The target is the cold shock-like protein CspA, a small bacterial protein of a family that binds single-stranded nucleic acid. The binder is an antibody Fv, with one heavy and one light variable domain, and residues are numbered sequentially along each chain.

Target, CspA: MTTGVVKWFNLQKGYGFIQRSDKPNNDVFVHISALQEAGIHILNEGDKVSFDLSESKGKISATNLKLLNN

Starting design, heavy and light chains: VH: QVQLVQSGGEVKKPGASVKVSCKASGYTFDDYFISWVRQAPGQGLEWMGWIIVGYGETNYEQKFQGRVTMTTDTSTGTAYMELRSLTSDDTAVYYCARGGKPGSKEGPGQGMEVWGQGTTVTVSS VL: DIQLTQSPDSLAVSLGERATINCKSSQSLLDSDVGKNGLAWYQQKPGQPPKLLIYWASTRASGVPDRFSGSGSGTDFTLTISSLQAEDVAVYYCQQALSAPATFGGGTKVDIK

The starting design sits mostly on its heavy chain. Heavy F33 and I52 pack on the target's Y15, and I52 also reaches F29. Heavy Y55 lies on F29 and K59, while E57 packs on F29 and H31 and hydrogen-bonds to H31. Heavy D31 forms a salt bridge with K59. In CDR-H3, P102 and P108 rest on Y15, and K105 rests on W8. The light chain covers Q12 and K13, with D31 making a salt bridge to K13. The structures and outcomes described here are all computed; they are plausible, but no experiment has checked them.

Each design below is compared with the reference, the best design so far.

Design 1: CDR-H2 and CDR-L3

Problem. The mutations are heavy G54F/Y55F/E57D and light A97V. In the reference, Y55 packs on F29 and K59, and E57 packs on F29 and H31 with a hydrogen bond to H31. G54 only grazes S56 and K59, and light A97 grazes K13. What happens?

Solution. This is a poorer predicted binder, and the reference stands. The model finds no dependable placement, so there are no new contacts to compare. One possible reason is that aspartate, shorter than glutamate, reaches H31 less well, but four mutations came together.

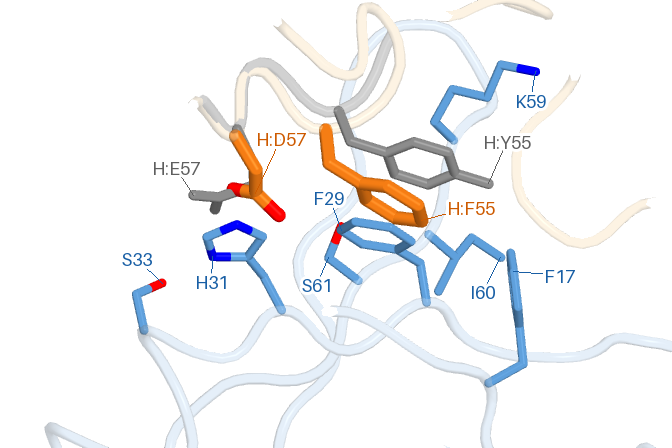
Heavy Y55F/E57D laid onto the reference pose, with old side chains gray, new ones orange and target residues, among them F29, H31 and K59, blue. In every panel, a dashed line is a polar contact in that particular model; the discussion ignores those that don't recur across predictions.

Design 2: CDR-H2 and CDR-H3

Problem. Heavy G54A adds a methyl group where glycine brushes S56 and K59. Heavy S104E puts an acid where serine lightly touches Y15. Does either small contact matter?

Solution. The pair makes a poorer predicted binder, so the reference is unchanged. Again the modelled complex is too uncertain to read contacts from. Perhaps a charged side chain is unwelcome beside the aromatic Y15, though the two mutations cannot be separated.

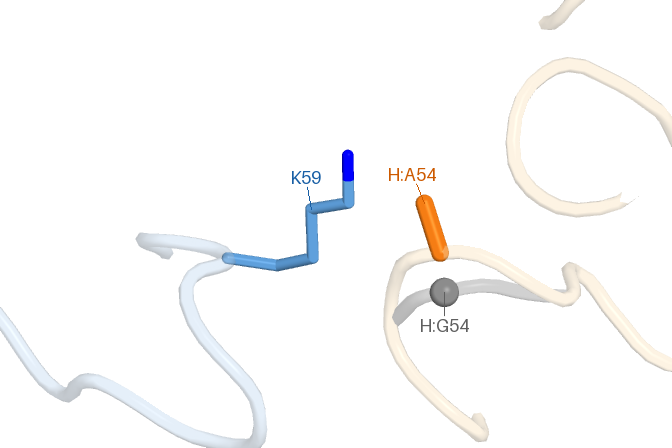
Heavy G54A beside the target's K59.

Design 3: two positions in CDR-H2

Problem. Heavy Y55M replaces the ring that packs on F29 and K59 with a flexible, nonaromatic chain. Heavy N59W places a large ring where asparagine skims K13 and H31. Is this a fair exchange?

Solution. The model ranks it a poorer predicted binder, and the reference is kept. No trustworthy arrangement emerges for the new side chains. Losing the aromatic ring next to F29 may contribute, but the bulky tryptophan could equally be to blame.

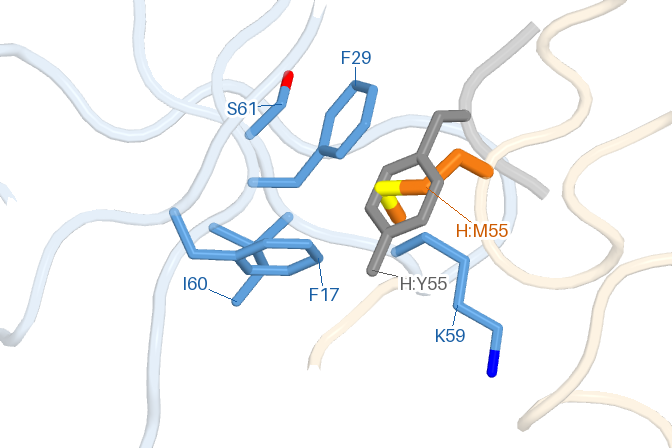
Heavy Y55M near the target's F29 and K59.

Design 4: CDR-H2 and CDR-H3

Problem. Four heavy-chain mutations arrive together: Y55R/E57M/T58P/G103L. Y55 covers F29 and K59, and E57 packs on F29 and H31 and hydrogen-bonds to H31. T58 lightly meets H31, and G103 lightly meets W8 and F17. How does the set fare?

Solution. It too is a poorer predicted binder, leaving the reference in place. The pose is unsettled, so individual contacts cannot be followed. Arginine and K59 are both positively charged, and that repulsion is one likely cost among several changes.

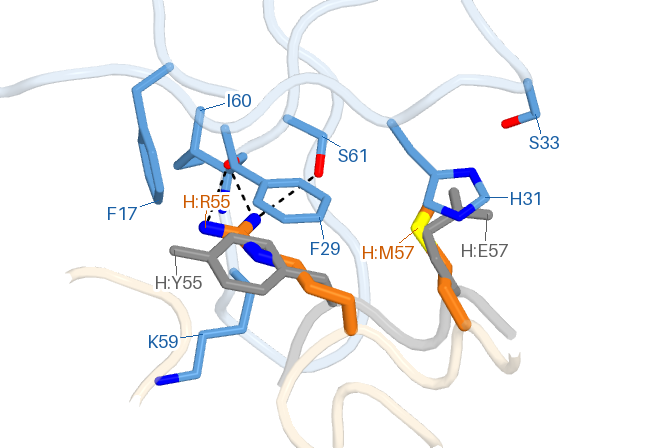
Heavy Y55R/E57M near the target's F29, H31 and K59.

Design 5: CDR-H1 and CDR-H3

Problem. Heavy D30Y removes an acid that sits close to K59, and heavy P108I changes a proline that packs on K13 and Y15. What do these two mutations do?

Solution. Together they give a poorer predicted binder, and the reference carries on. The model does not commit to a position for either new residue. Giving up a negative charge near the positive K59 is a plausible cause, but P108I may share it.

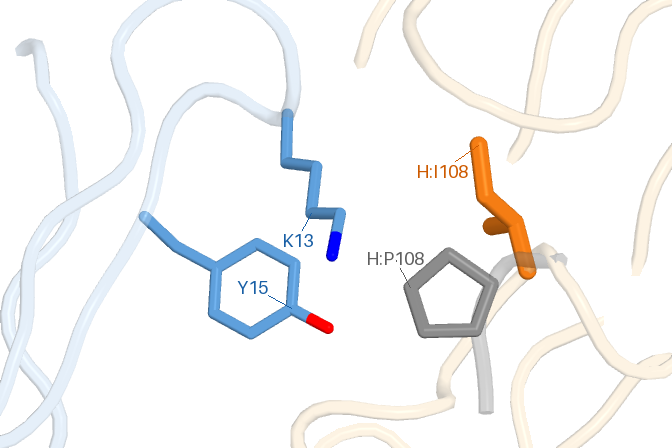
Heavy P108I beside the target's K13 and Y15.

Design 6: CDR-H2 and CDR-L3

Problem. Heavy E57S cuts back the side chain that packs on F29 and H31 and hydrogen-bonds to H31. Light S99N enlarges a serine that packs on Q12. Can the smaller residue do the work of glutamate?

Solution. The prediction is of a poorer binder; the reference remains. Contacts cannot be read reliably here either. Serine is probably too short to cover F29 and H31 as glutamate does, although S99N is not ruled out as a cause.

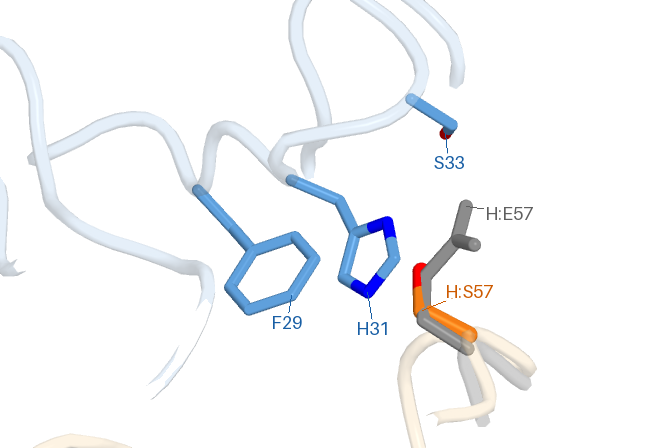
Heavy E57S near the target's F29 and H31.

Design 7: CDR-H2, CDR-H3 and CDR-L1

Problem. The mutations are heavy T58A/P102V and light D33Q. T58 grazes H31, and light D33 grazes N10. P102 packs on Y15, and its backbone hydrogen-bonds to Y15. What follows?

Solution. This is a better predicted binder and becomes the reference. V102 keeps the backbone hydrogen bond and packs on F17 as well as Y15. The side chain of light Q33 hydrogen-bonds to the backbone of F9, while A58 has no steady contact. Elsewhere, heavy D30 now packs on K59, W50 on K13 and Y55 on F17, but the hydrogen bonds from E57 to H31 and T74 to K57 are lost. A nonpolar valine suits the aromatic F17, which may help, though the gain belongs to the set.

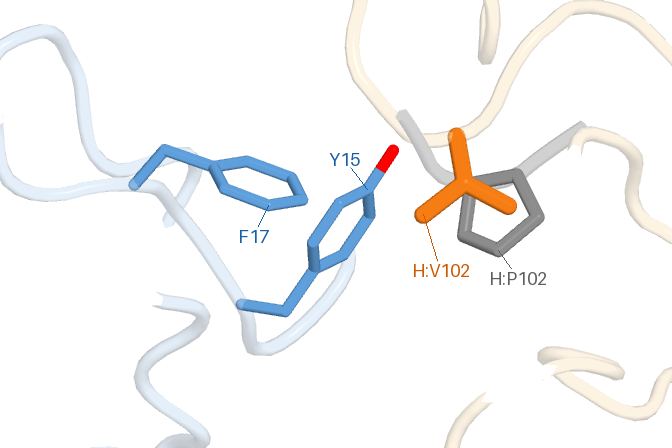
Heavy P102V beside the target's Y15 and F17.

Design 8: CDR-H1 and CDR-H3

Problem. Heavy D31G deletes an acid that now only lightly touches K59. Heavy K105N shortens a lysine that packs on W8. How much rests on these two residues?

Solution. A great deal, it seems: the pair is a far poorer predicted binder, and the reference holds. No reliable new contacts can be described. Losing a negative charge near K59 is a reasonable suspect, as is losing the cover over W8.

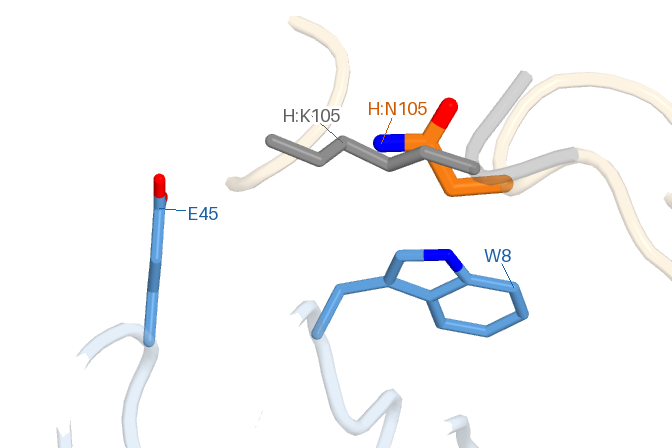
Heavy K105N near the target's W8 and E45.

Design 9: CDR-H2 and CDR-L1

Problem. Heavy E57F swaps an acid for an aromatic ring where E57 packs on F29 and H31. Light Q33D takes away the glutamine that hydrogen-bonds to the backbone of F9. Do the two effects add or cancel?

Solution. The design is about as good a predicted binder as the reference, which is retained. F57 still packs on F29 and H31, but light D33 merely brushes F9 and N10, and heavy Y55 no longer packs on F17. A benefit at one position may be offset by a cost at the other; this pair alone cannot show it.

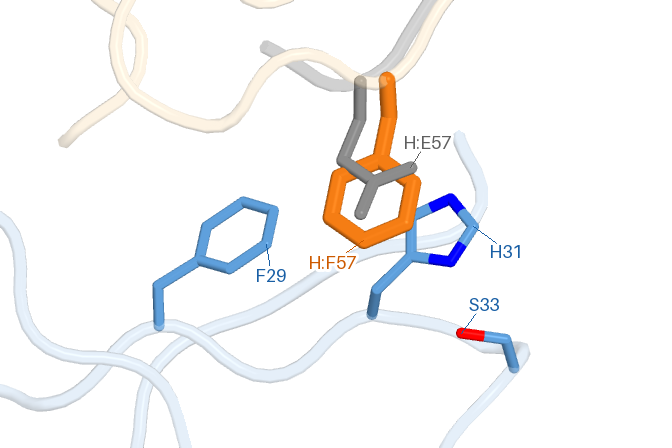
Heavy E57F near the target's F29 and H31.

Design 10: CDR-H1 and CDR-L3

Problem. Heavy F33P removes a ring that packs on Y15. Light L98Y adds one where leucine packs on Q12. Which way does the balance fall?

Solution. It falls toward a poorer predicted binder, so the reference stays. P33 has no steady target contact, though heavy W50 moves onto Y15. Light Y98 still packs on Q12. The lost aromatic contact between F33 and Y15 is the likelier cost.

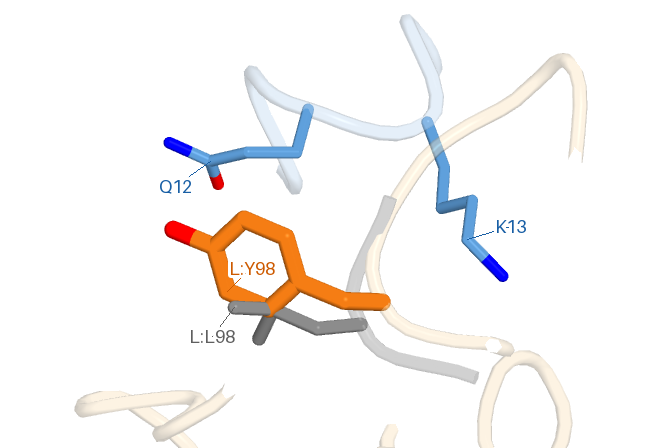
Light L98Y beside the target's Q12 and K13.

Design 11: CDR-H2 alone

Problem. Heavy E57F returns, this time by itself, with light Q33 left in place. E57 packs on F29 and H31. What does the single mutation do?

Solution. Alone, it is a better predicted binder and becomes the reference. F57 packs on the same two residues, although Y55 again lets go of F17. An aromatic ring probably suits F29 and H31 better than a charged acid. Comparison with Design 9 also suggests that Q33D carries a cost in this setting.

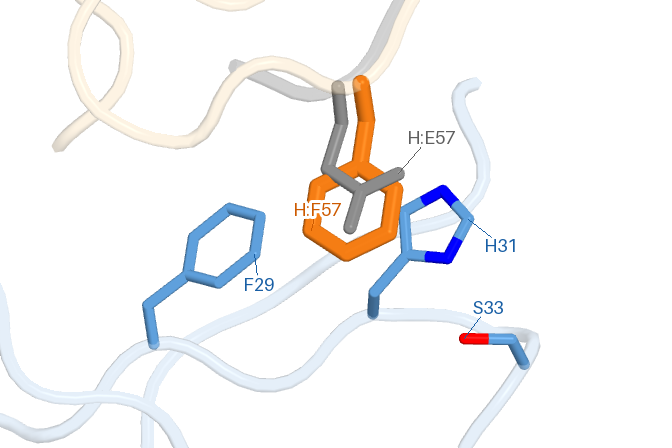
Heavy E57F, as a single mutation, near the target's F29 and H31.

Design 12: CDR-H3 and CDR-L3

Problem. Heavy G103S adds a small side chain where glycine skims W8 and F17. Light L98Y reappears at the position that packs on Q12. Does the new pairing change the picture?

Solution. The result is a better predicted binder, and it is the new reference. S103 now packs on F17, and Y98 keeps its place on Q12. Having a side chain at all, where glycine has none, may explain the firmer contact with F17. L98Y could contribute too.

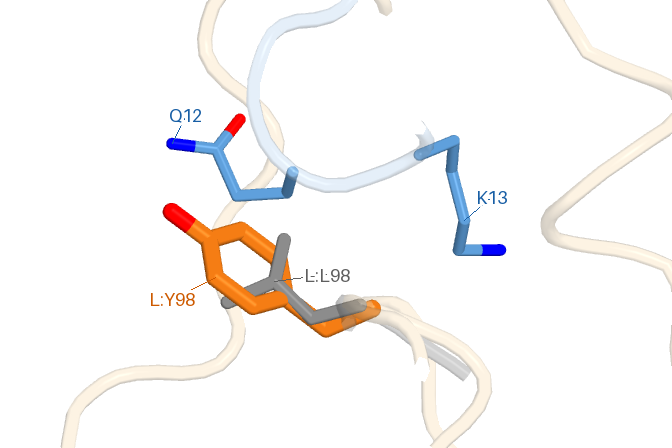
Light L98Y, here paired with heavy G103S, beside the target's Q12 and K13.

Design 13: CDR-H3 and CDR-L3

Problem. The mutations are heavy P108T/G109L and light S99G/A100I. P108 packs on K13 and Y15, and light S99 packs on Q12. G109 grazes K13, and light A100 grazes Q12. What does this reshaping bring?

Solution. It brings a better predicted binder, which takes over as the reference. T108 packs on W8 and Y15, hydrogen-bonds to N10, and makes a backbone hydrogen bond to K13. Light I100 packs on K13, G99 loosens to a light touch on Q12 and K13, and L109 still only grazes K13. Threonine's polar group, absent from proline, fits the polar N10, but the four mutations share the credit.

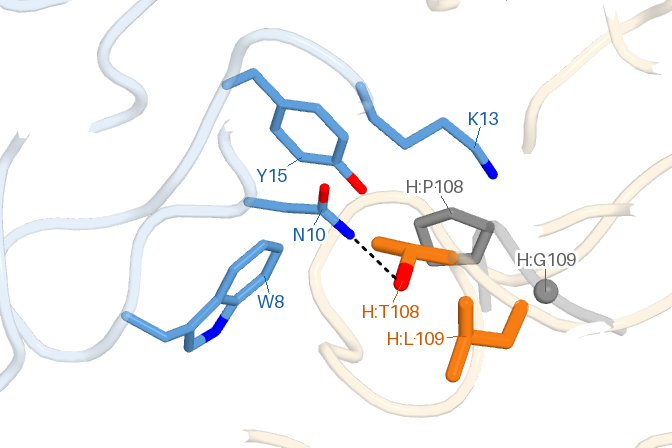
Heavy P108T/G109L near the target's W8, N10, K13 and Y15.

Design 14: CDR-H3 and CDR-L1

Problem. Heavy V102I enlarges a residue that packs on Y15 and F17 and holds Y15 through its backbone. Light D31H replaces an acid that by now just touches N10. What changes?

Solution. This is a better predicted binder and the next reference. I102 keeps all of V102's contacts. Light H31 packs on N10 and hydrogen-bonds to N10 and Q12, and heavy T108 now packs on N10 too, while light Q33 loses its bond to F9. Histidine's new polar contacts with N10 and Q12 are a likely help, though V102I may also matter.

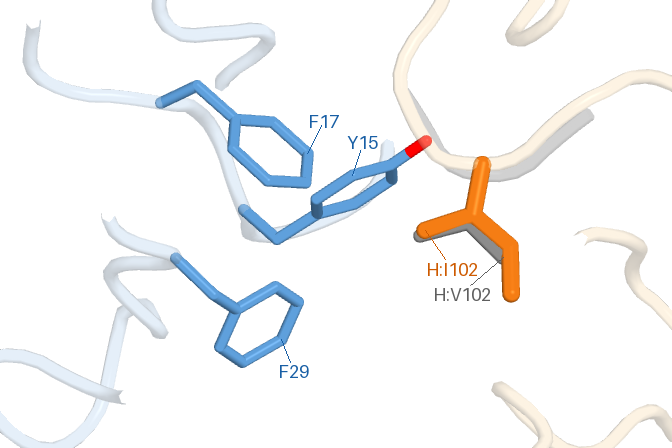
Heavy V102I near the target's Y15, F17 and F29.

Design 15: CDR-H3 and CDR-L3

Problem. Heavy T108W puts a large ring where threonine packs on W8, N10 and Y15, hydrogen-bonds to N10, and bonds to K13 through its backbone. Light Y98T trims the tyrosine that packs on Q12. Is more surface better?

Solution. Here it is a far poorer predicted binder, and the reference stays. W108 packs on W8, N10, K13 and Y15 and hydrogen-bonds to Y15, but T108's bonds to N10 and K13 are gone. Light T98 barely meets Q12, light H31 loses N10, and heavy D30 loses its backbone bond to K59, though light Q33 regains F9. Tryptophan's bulk may disturb its neighbors, with Y98T a possible second cause.

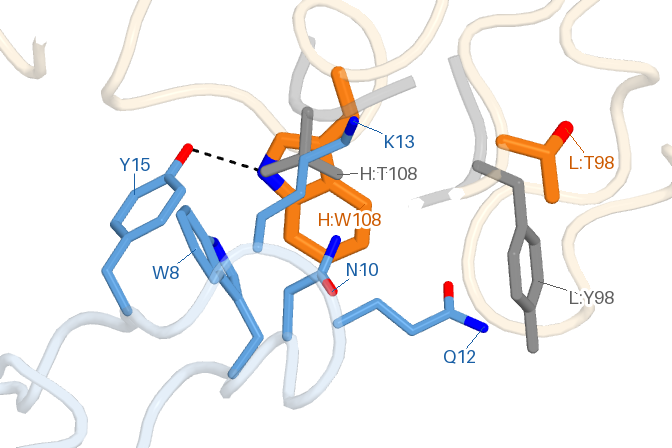
Heavy T108W and light Y98T near the target's W8, N10, Q12, K13 and Y15.

Design 16: CDR-H2 and CDR-H3

Problem. Heavy G54L adds a bulky side chain where glycine touches K59. Heavy L109K puts a positive charge where leucine brushes N10. What is the effect?

Solution. The pair is a far poorer predicted binder, so the reference is not replaced. L54 packs on K59, Y55 regains F17, and K105 forms a salt bridge with E45. Yet D30 loses its salt bridge, backbone hydrogen bond and packing on K59, and K109 finds no steady contact. Leucine cannot replace the acid's charge pairing with K59, which may account for much of the loss.

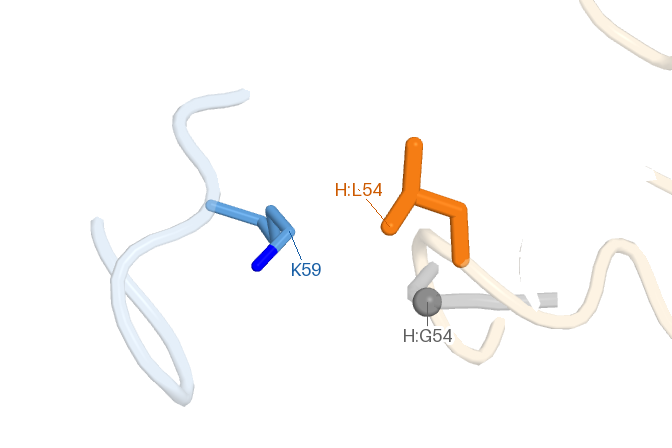
Heavy G54L beside the target's K59.

The final design

The best design overall is Design 14, a far better predicted binder than the starting design.

Final design, heavy and light chains: VH: QVQLVQSGGEVKKPGASVKVSCKASGYTFDDYFISWVRQAPGQGLEWMGWIIVGYGFANYEQKFQGRVTMTTDTSTGTAYMELRSLTSDDTAVYYCARGGKISSKEGTLQGMEVWGQGTTVTVSS VL: DIQLTQSPDSLAVSLGERATINCKSSQSLLHSQVGKNGLAWYQQKPGQPPKLLIYWASTRASGVPDRFSGSGSGTDFTLTISSLQAEDVAVYYCQQAYGIPATFGGGTKVDIK

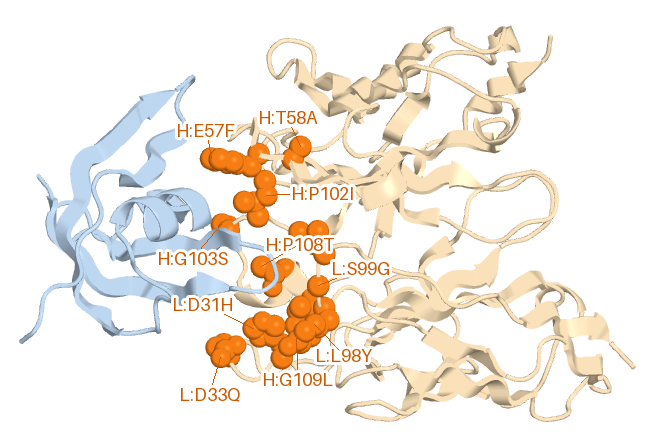
The whole final complex, with the target pale blue, the binder pale orange and the side chains that differ from the start shown as orange spheres.

What this target favors

The predictions favor a heavy chain that lays nonpolar and aromatic side chains over Y15, F17 and F29. F33 and I52 serve Y15, and position 102 works with valine or isoleucine, whose backbone keeps its bond to Y15. Position 57 has the clearest evidence: phenylalanine helps on its own over F29 and H31, while aspartate, serine and methionine appear only in poorer combinations. Tyrosine at 55 is best left alone, since phenylalanine, methionine and arginine all accompany losses.

K59 calls for acids, and heavy D30 and D31 supply them; designs that remove either one, or disturb D30's contacts, fare worse. Glycine at 54 also looks worth keeping, as alanine, leucine and phenylalanine there all come with poorer predictions. K105 over W8 deserves the same caution.

Around N10, Q12 and K13, modest polar groups and snug packing seem to suit. Heavy T108 and light H31 meet N10, light Y98 covers Q12, and light I100 packs on K13. At heavy 108, isoleucine and tryptophan both belong to poorer designs. Most of these mutations were tried in company, so apart from E57F, each lesson is a lean and not a proof.